The target was UPF0201 protein AC479_01890 from Candidatus Bathyarchaeota.

Target sequence: MDEVTVFIQAEIKSTESEEKVNSAIMNVFGDINTIIDSINESKILKCKLKGRESLFRFKDMLRLDRIRDASRKALLKCIVGNKIVFFLNKQVAFVNHVSFSEEVSESPLGPIRVEIHSDNPKSLINWLAPKKIKSGD

Starting antibody Fv, with heavy (HC) and light (LC) chains each numbered sequentially: VH: QVQLVQSGAEVKKPGASVKVSCKASGYDFDYYNINWMRQAPGQGLEWMGWIDPIIGEATYADKFQGRVTFTLDTSISTAYMELSRLRSDDTAVYYCARPNDFDLSALAYWGQGTLVTVSS VL: DVVMTQSPLSLPVTLGQPASISCRSSQSLQSYRGSNYLHWYLQKPGQSPQLLIYLGSRRASGVPDRFSGSGSGTDFTLKISRVEAEDVGVYYCMQTYQDPHTFGQGTKLEIK

Predicted starting complex, target first:
């Protein structure tokens, strides 16, 4: 139905382990193949994923962390045309949880940047973080 | 070290088709979408659309829908733009471009341009 | 489609003097979280466009600090604090907030 492409980026600071940054991303998105580029003076861990199935772990974490309502509100605010652009706290991801952050976070280590391309961003967000439906209706 | 090298200038008659190539080097071709723009002589820039190397799907600006096709050959890191049923007002320089490393929407790396001249 | 309107369209400037170019969009280019999906390019004579400023105010790699971008929402400004001979060309703003991506008409900067 809706074809999805997911772009994941995280800067690797000179004080960071590449393995830890990779683990933070894998904790959220599952076992994925990443590439590290050196761009100017920065190292950037990158991954590009295809399909809604690439978001199953992320969706599951929103449910397990009991943050679906807050996440839906945050994600809806991150819609830009046919894209959703949001940021995750890298340190929180490293310990297997999800916390949305700003592009310029309080953490000196910087965020995980996630950009999702979708023909229907609202539908995708409703799938990622569905509203609770009252019992008995 | 990122480079986008386009094919050479073309002269075509109305009704023909043209296929412009854009060979990429110095980066992971699959990660970044390839955007196509054109610029008629003495005119401004016009976005034609983009293609996603992973899913192989393209987005076209409405103006070009039905006449333009974007394709790829990932084995040689090359994108193609084919414009059919050429008209004289398709005379332009055609550019490919790749997004900025971090932002993904600003176009930081541009090909040198390919002049396509359509004359009757 | 988002319409991008630049002013002025022609900008003659004396070397060493400041220059300012305005870009207005027909709708807001600002996401709720504050990012402005507006970019500035310079096309020098005979060359491909080059990125100067992205996301409203961020300088692209290798761009001199005499170039700055400001504004938000629908109104954006590119400023050159001291124009140099190499700054001659046509300046374009571009929005990438929504498809189709669109450019302003261009502002031709020339040295008097």
């Amino acid at each position: 139905m809706d074809e999805v492409t997911v772009f994941i980026q995280a800067e690797i600071k000179s004080t960071e382990s590449e393995e830890k940054v990779n683990s933070a991303i894998m904790n959220v998105f599952g076992d994925i193949n990443t590439i590290i580029d050196s761009i100017n003076e920065s190292k950037i861990l990158k991954c590009k994923l295809k399909g809604r199935e690439s978001l199953f772990r992320f969706k599951d974490m929103l449910r397990l962390d009991r943050i679906r309502d807050a996440s839906r509100k945050a994600l809806l605010k991150c819609i830009v045309g046919n894209k959703i652009v949001f940021f995750l706290n890298k340190q929180v991801a490293f310990v297997n949880h999800v916390s949305f952050s700003e592009e310029v976070s309080e953490s000196p280590l910087g965020p995980i940047r996630v950009e999702i391309h979708s023909d229907n961003p609202k539908s995708l967000i409703n799938w990622l973080a569905p509203k609770k439906i009252k019992s008995g209706d | 070290q990122v480079q986008l090298v386009q094919s050479g200038a073309e002269v075509k008659k109305p009704g023909a088709s043209v296929k412009v190539s854009c060979k990429a080097s110095g980066y992971d071709f699959d990660y970044y979408n390839i955007n196509w723009m054109r610029q008629a002589p003495g005119q401004g820039l016009e976005w034609m659309g983009w293609i996603d190397p992973i899913i192989g799907e393209a987005t076209y600006a409405d103006k070009f829908q039905g006449r333009v096709t974007f394709t790829l050959d990932t084995s040689i890191s090359t994108a193609y733009m084919e414009l059919s049923r050429l008209r004289s007002d398709d005379t332009a320089v055609y550019y490919c471009a790749r997004p900025n490393d971090f932002d993904l929407s600003a176009l930081a790396y541009w090909g040198q341009g390919t002049l396509v001249t359509v004359s009757s | 489609d988002v319409v991008m309107t630049q002013s002025p369209l022609s900008l003659p400037v004396t070397l060493g003097q400041p220059a300012s170019i305005s870009c207005r969009s027909s709708q807001s280019l600002q996401s709720y979280r504050g990012s402005n999906y507006l970019h500035w390019y310079l096309q020098k004579p005979g060359q491909s466009p080059q990125l100067l400023i992205y996301l409203g105010s961020r300088r692209a790699s290798g761009v001199p600090d005499r170039f700055s971008g400001s504004g938000s929402g629908t109104d954006f400004t590119l400023k050159i604090s001291r124009v140099e001979a190499e700054d001659v060309g046509v300046y374009y703003c571009m929005q990438t907030y929504q498809d189709p991506h669109t450019f302003g008409q261009g502002t031709k900067l020339e040295i008097k």

All structures and binding effects described here were computed, not measured.

## Mutant 1: LC H101Y

LC H101, in CDR-L3, had no consistent contact with the target. Replacing it with tyrosine had essentially no effect on predicted binding. The new ring only grazed target K83, probably too little contact to matter, and the mutation was not kept.

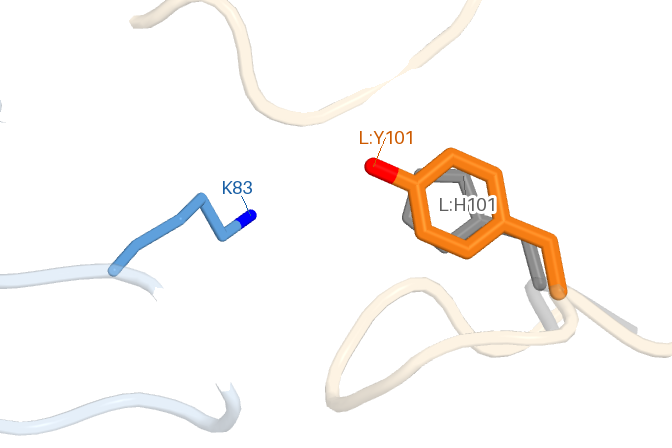
LC H101Y near target K83, with the old side chain in gray, the new one in orange and the target in blue. The close-ups each come from a single predicted structure, whose polar contacts are dashed; the text counts only contacts that most of the models share.

## Mutant 2: HC D101E

HC D101, in CDR-H3, rested against target I39 and hydrogen-bonded through its backbone to target Q9. Lengthening it to glutamate reduced predicted binding, so aspartate stayed. Both contacts survived. Elsewhere, hydrogen bonds from HC Y31 and HC F102 were lost and HC D103 gained a salt bridge to target R113, mixed changes that did not clearly explain the decline.

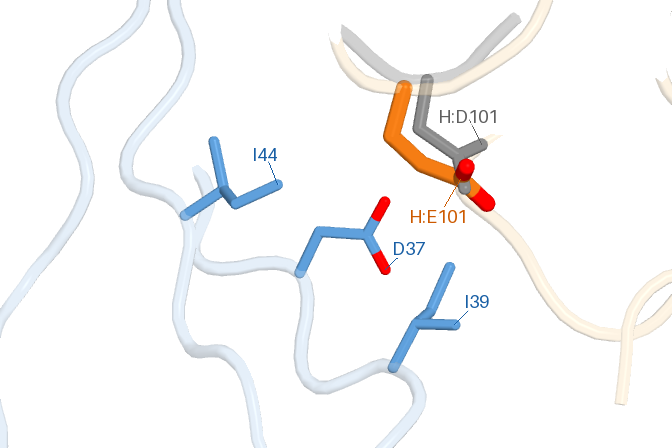
HC D101E with target D37, I39 and I44.

## Mutant 3: HC Y32E + HC E57N + LC Q98Y

All three original residues made only glancing contacts: HC Y32 (CDR-H1) with target I39, K46 and K48, HC E57 (CDR-H2) with target E3, and LC Q98 (CDR-L3) with target G81. The modeled interaction suffered greatly, and the mutant was dropped. It could not be placed reliably on the target, and no single mutation could be blamed.

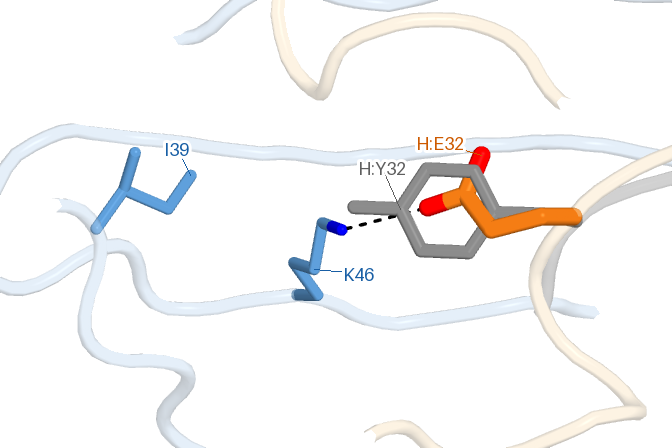
HC Y32E with target I39 and K46.

## Mutant 4: HC I54L

HC I54, in CDR-H2, lay against target K48 and K50. The prediction classed the leucine mutant as strongly affinity-enhancing, making it the best design so far. Leucine contacted target K48 and L49. Since the two side chains are equal in size and both nonpolar, the gain probably came from shape, with leucine's more distant branch point fitting this strand better.

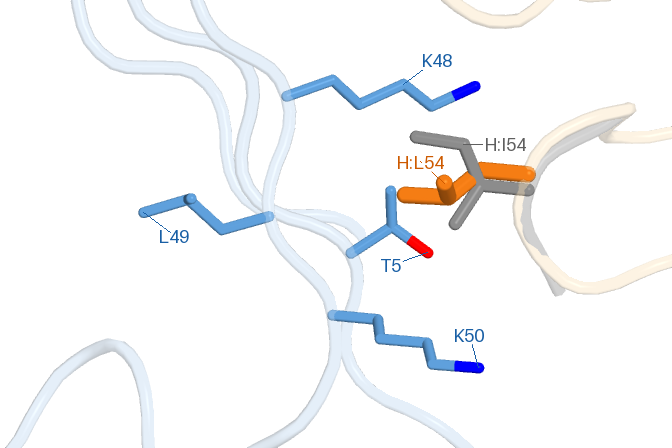
HC I54L with target T5, K48, L49 and K50.

## Mutant 5: HC Y32D + HC E57H + LC T96R

In the best design so far, HC Y32 hydrogen-bonded to target K46, while HC E57 and LC T96 (CDR-L3) brushed target E3 and K83, respectively. When the mutations were modeled, the complex was greatly destabilized, and none was kept. The antibody adopted a different pose, with HC H57 against target I39 and salt bridges from HC D32 to target K48 and LC R96 to target D37. These pairings apparently could not replace the original fit.

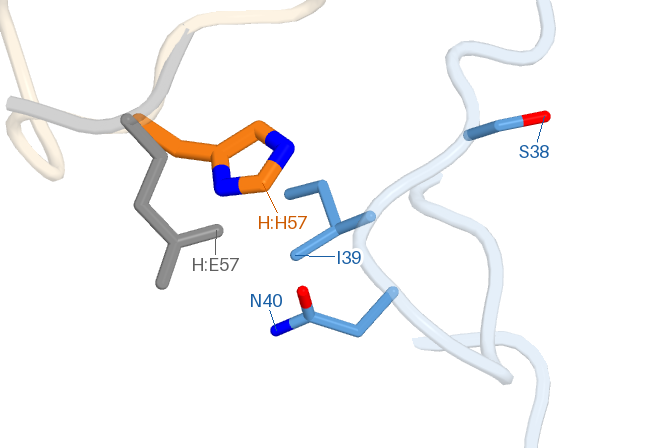
HC E57H with target S38, I39 and N40, the old binder superimposed on the new pose.

## Mutant 6: HC N33S

HC N33, in CDR-H1, formed a hydrogen bond with target K48. With serine there, the binder's predicted hold was far weaker, so asparagine stayed. No dependable structure emerged. Serine may have been too short to reach the lysine or to support the surrounding loops.

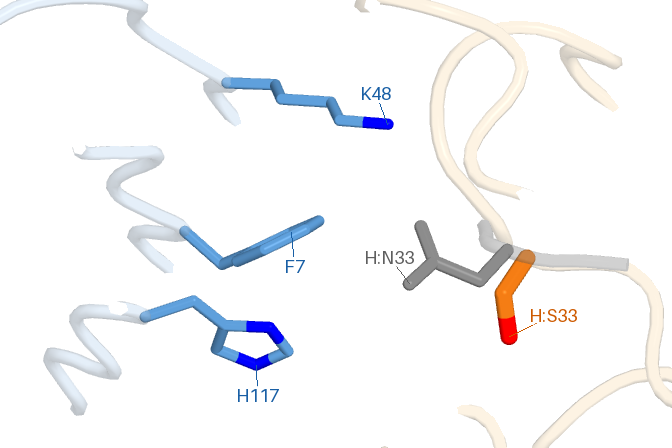
HC N33S with target F7, K48 and H117.

## Mutant 7: HC Y32Q + HC L54Q + HC S105Q

HC Y32 hydrogen-bonded to target K46, HC L54 sat against target K48 and L49, and HC S105 (CDR-H3) skimmed target K83. The three glutamines were predicted to be highly unfavorable and were discarded. The binding geometry was uncertain. Losing the leucine's nonpolar contact plausibly contributed, although its effect was not isolated.

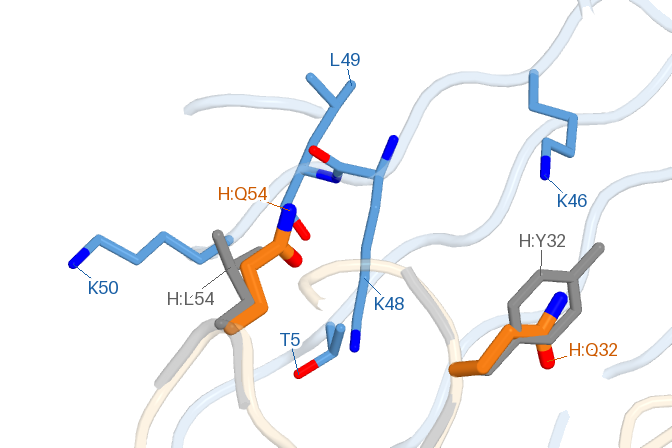
HC L54Q and HC Y32Q superimposed on the earlier design's pose, with target T5, K46, K48, L49 and K50.

## Mutant 8: HC D101N

HC D101 still touched target I39 and bonded through its backbone to target Q9. Exchanging it for asparagine left predicted binding about as it was, and the mutation was not adopted. The neutral amide preserved both contacts, suggesting that the negative charge contributed little.

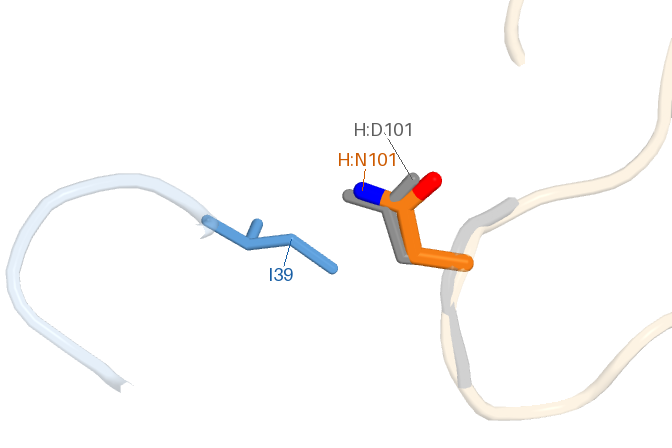
HC D101N with target I39.

## Mutant 9: LC R33H

LC R33, in CDR-L1, lay along the target's helical residues K77 and C78 and formed a salt bridge with target E102. The modeled interaction benefited from histidine, and this mutant became the best design so far. The ring met target C78 and F87 and hydrogen-bonded to target E102. LC S35 gained a hydrogen bond to target E103, while HC Y31 and HC F102 lost bonds to target I8 and R113, respectively. A compact, polar ring probably suited this partly aromatic patch better than a long, flexible cation.

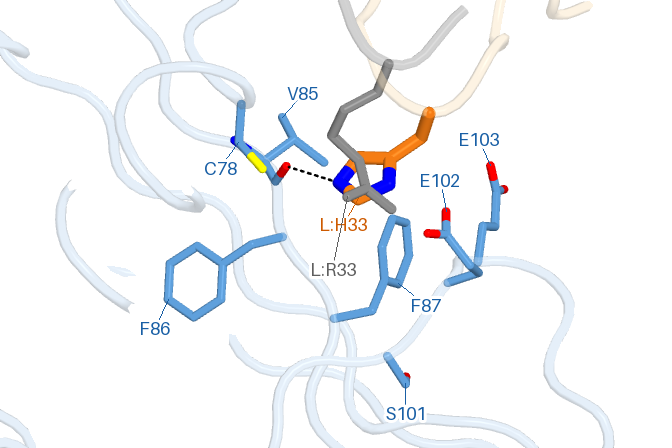
LC R33H with target C78, V85, F86, F87, S101, E102 and E103.

## Mutant 10: HC Y31E + HC E57H + LC Y32M

HC Y31, in CDR-H1, nestled among target F7, Q9, K46, C47 and K48, hydrogen-bonding to Q9 and, through its backbone, to K48. HC E57 grazed target E3, and LC Y32 (CDR-L1) leaned on target K77. The mutant was computed to be strongly affinity-reducing and was set aside.

HC E31 formed a salt bridge with target K46 and touched target I35, but lay near the like-charged target D37. HC H57 hydrogen-bonded to target E3, and LC M32 retained the contact with target K77. Losing the broad contacts of HC Y31 seemed the likeliest cause, though that mutation was not tested alone.

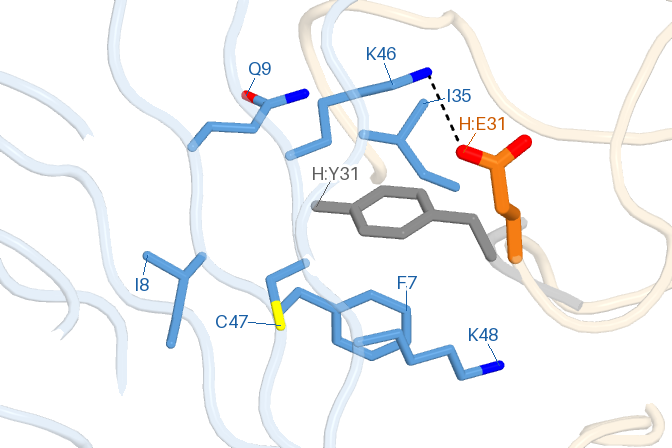
HC Y31E with target F7, I8, Q9, I35, K46, C47 and K48.

## Mutant 11: HC D30T

HC D30, in CDR-H1, made a backbone hydrogen bond to target K48. When threonine was modeled, the complex was essentially unaffected, and aspartate was retained. The bond persisted, presumably because it did not depend on the side chain.

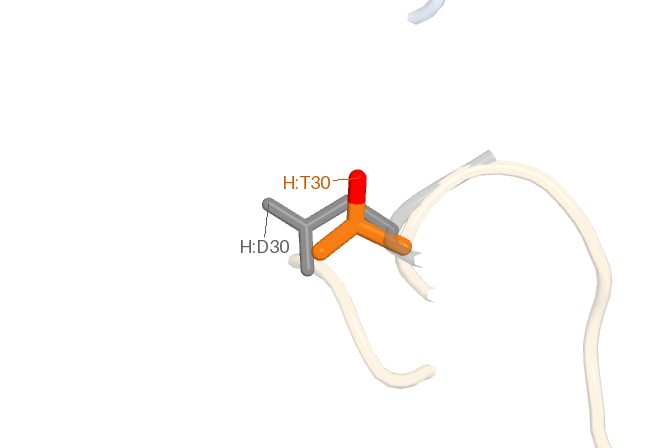
HC D30T, with no target residue close enough to be drawn.

## Mutant 12: LC Y97T

LC Y97, in CDR-L3, rested on target V80. In the threonine mutant, the binder's predicted hold was weaker, so tyrosine stayed. Threonine still reached target V80, leaving the loss unexplained by contacts alone, although the larger ring may have covered the valine better.

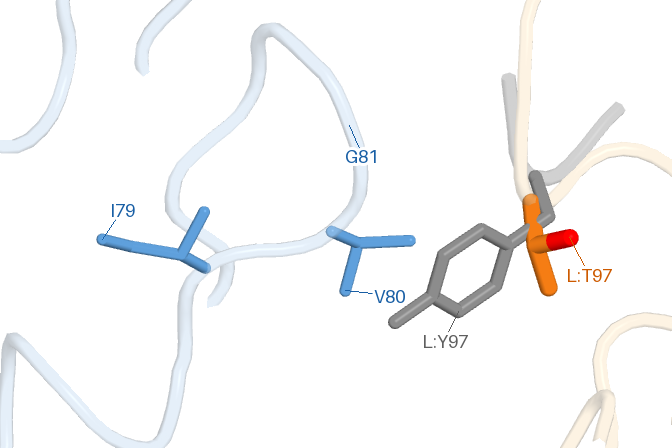
LC Y97T with target I79, V80 and G81.

## Mutant 13: HC E57K + LC S61G + LC D99E

HC E57 lightly touched target E3, LC S61 (CDR-L2) hydrogen-bonded to target N40, and LC D99 (CDR-L3) brushed target N82. The combination was predicted to be favorable and became the best design so far.

HC K57 formed a salt bridge with target D119, and HC I55 gained contact with target T5. LC G61 made no lasting contact, while LC E99 remained marginal. Reversing the charge near the acidic target E3 and D119 was a plausible explanation, but the three mutations were not separated.

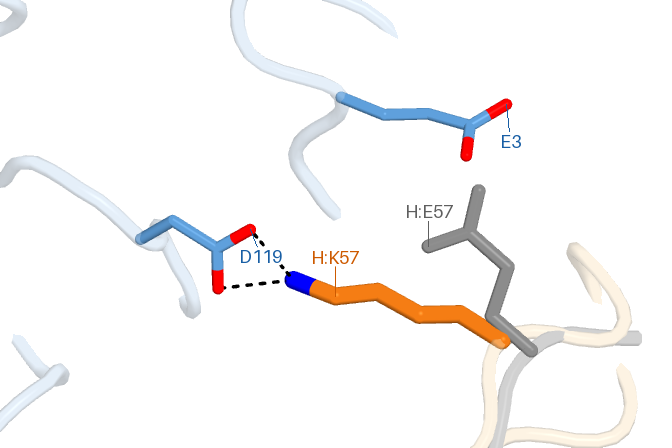
HC E57K with target E3 and D119.

## Mutant 14: HC L104K

HC L104, in CDR-H3, lay across target strand residues F7, Q9 and E115. Introducing lysine sharply reduced predicted binding, so leucine stayed. Lysine still touched target F7 and E115 and hydrogen-bonded to target Q9, but approached the positive target R113, while HC Y31 lost its contacts with target Q9. Charge repulsion and disturbance of that tyrosine probably both contributed.

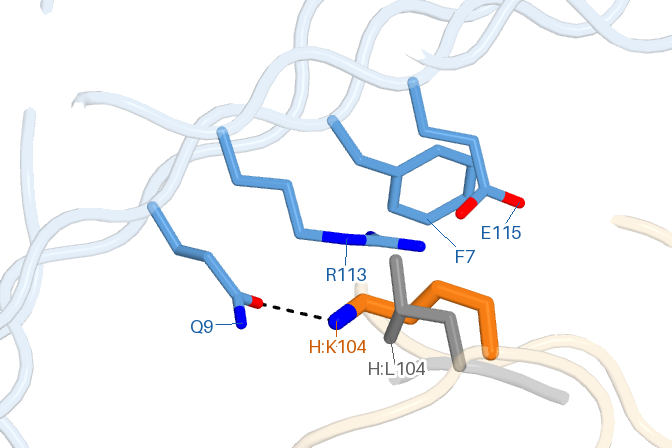
HC L104K with target F7, Q9, R113 and E115.

## Mutant 15: HC D101L

In the best design so far, HC D101 contacted only target I39. The modeled interaction was largely unaffected by leucine, which was not kept. It touched target D37, I39 and I44 and made a backbone hydrogen bond to target Q9, but HC Y31 and HC F102 lost contacts with that glutamine. The gains and losses may have canceled.

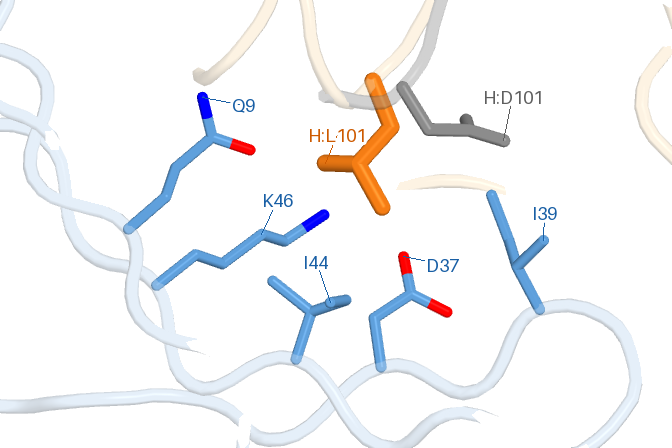
HC D101L with target Q9, D37, I39, I44 and K46.

## Final design and target preferences

Mutant 13 was the best design overall, with predicted binding far better than that of the starting antibody. It carried HC I54L + HC E57K + LC R33H + LC S61G + LC D99E.

Final sequence: VH: QVQLVQSGAEVKKPGASVKVSCKASGYDFDYYNINWMRQAPGQGLEWMGWIDPLIGKATYADKFQGRVTFTLDTSISTAYMELSRLRSDDTAVYYCARPNDFDLSALAYWGQGTLVTVSS VL: DVVMTQSPLSLPVTLGQPASISCRSSQSLQSYHGSNYLHWYLQKPGQSPQLLIYLGSRRAGGVPDRFSGSGSGTDFTLKISRVEAEDVGVYYCMQTYQEPHTFGQGTKLEIK

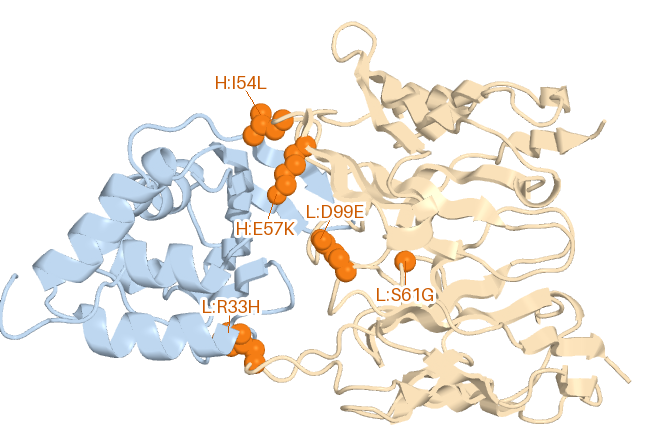
The final complex, with the target in pale blue, the binder in pale orange and side chains that differ from the start as orange spheres.

Against the target's strands around F7, Q9 and K48, the predictions favored aromatic and nonpolar side chains, namely HC Y31, HC L54 and HC L104. Nearby, HC D52 paired with target K48, and asparagine was much preferred to serine at HC 33. On the light chain, they favored a polar ring at LC 33, between target F87 and E102, and tyrosine at LC 97, against target V80. A positive charge at HC 57 appeared to suit target D119, though it was tested only in combination.

HC 30 tolerated threonine, LC 101 tolerated tyrosine, and HC 101 accepted asparagine or leucine. The predictions argued against glutamate at HC 101 and lysine at HC 104, beside target R113. They also disfavored every combination that replaced HC Y31 or HC Y32 with an acid or amide, even when new salt bridges formed.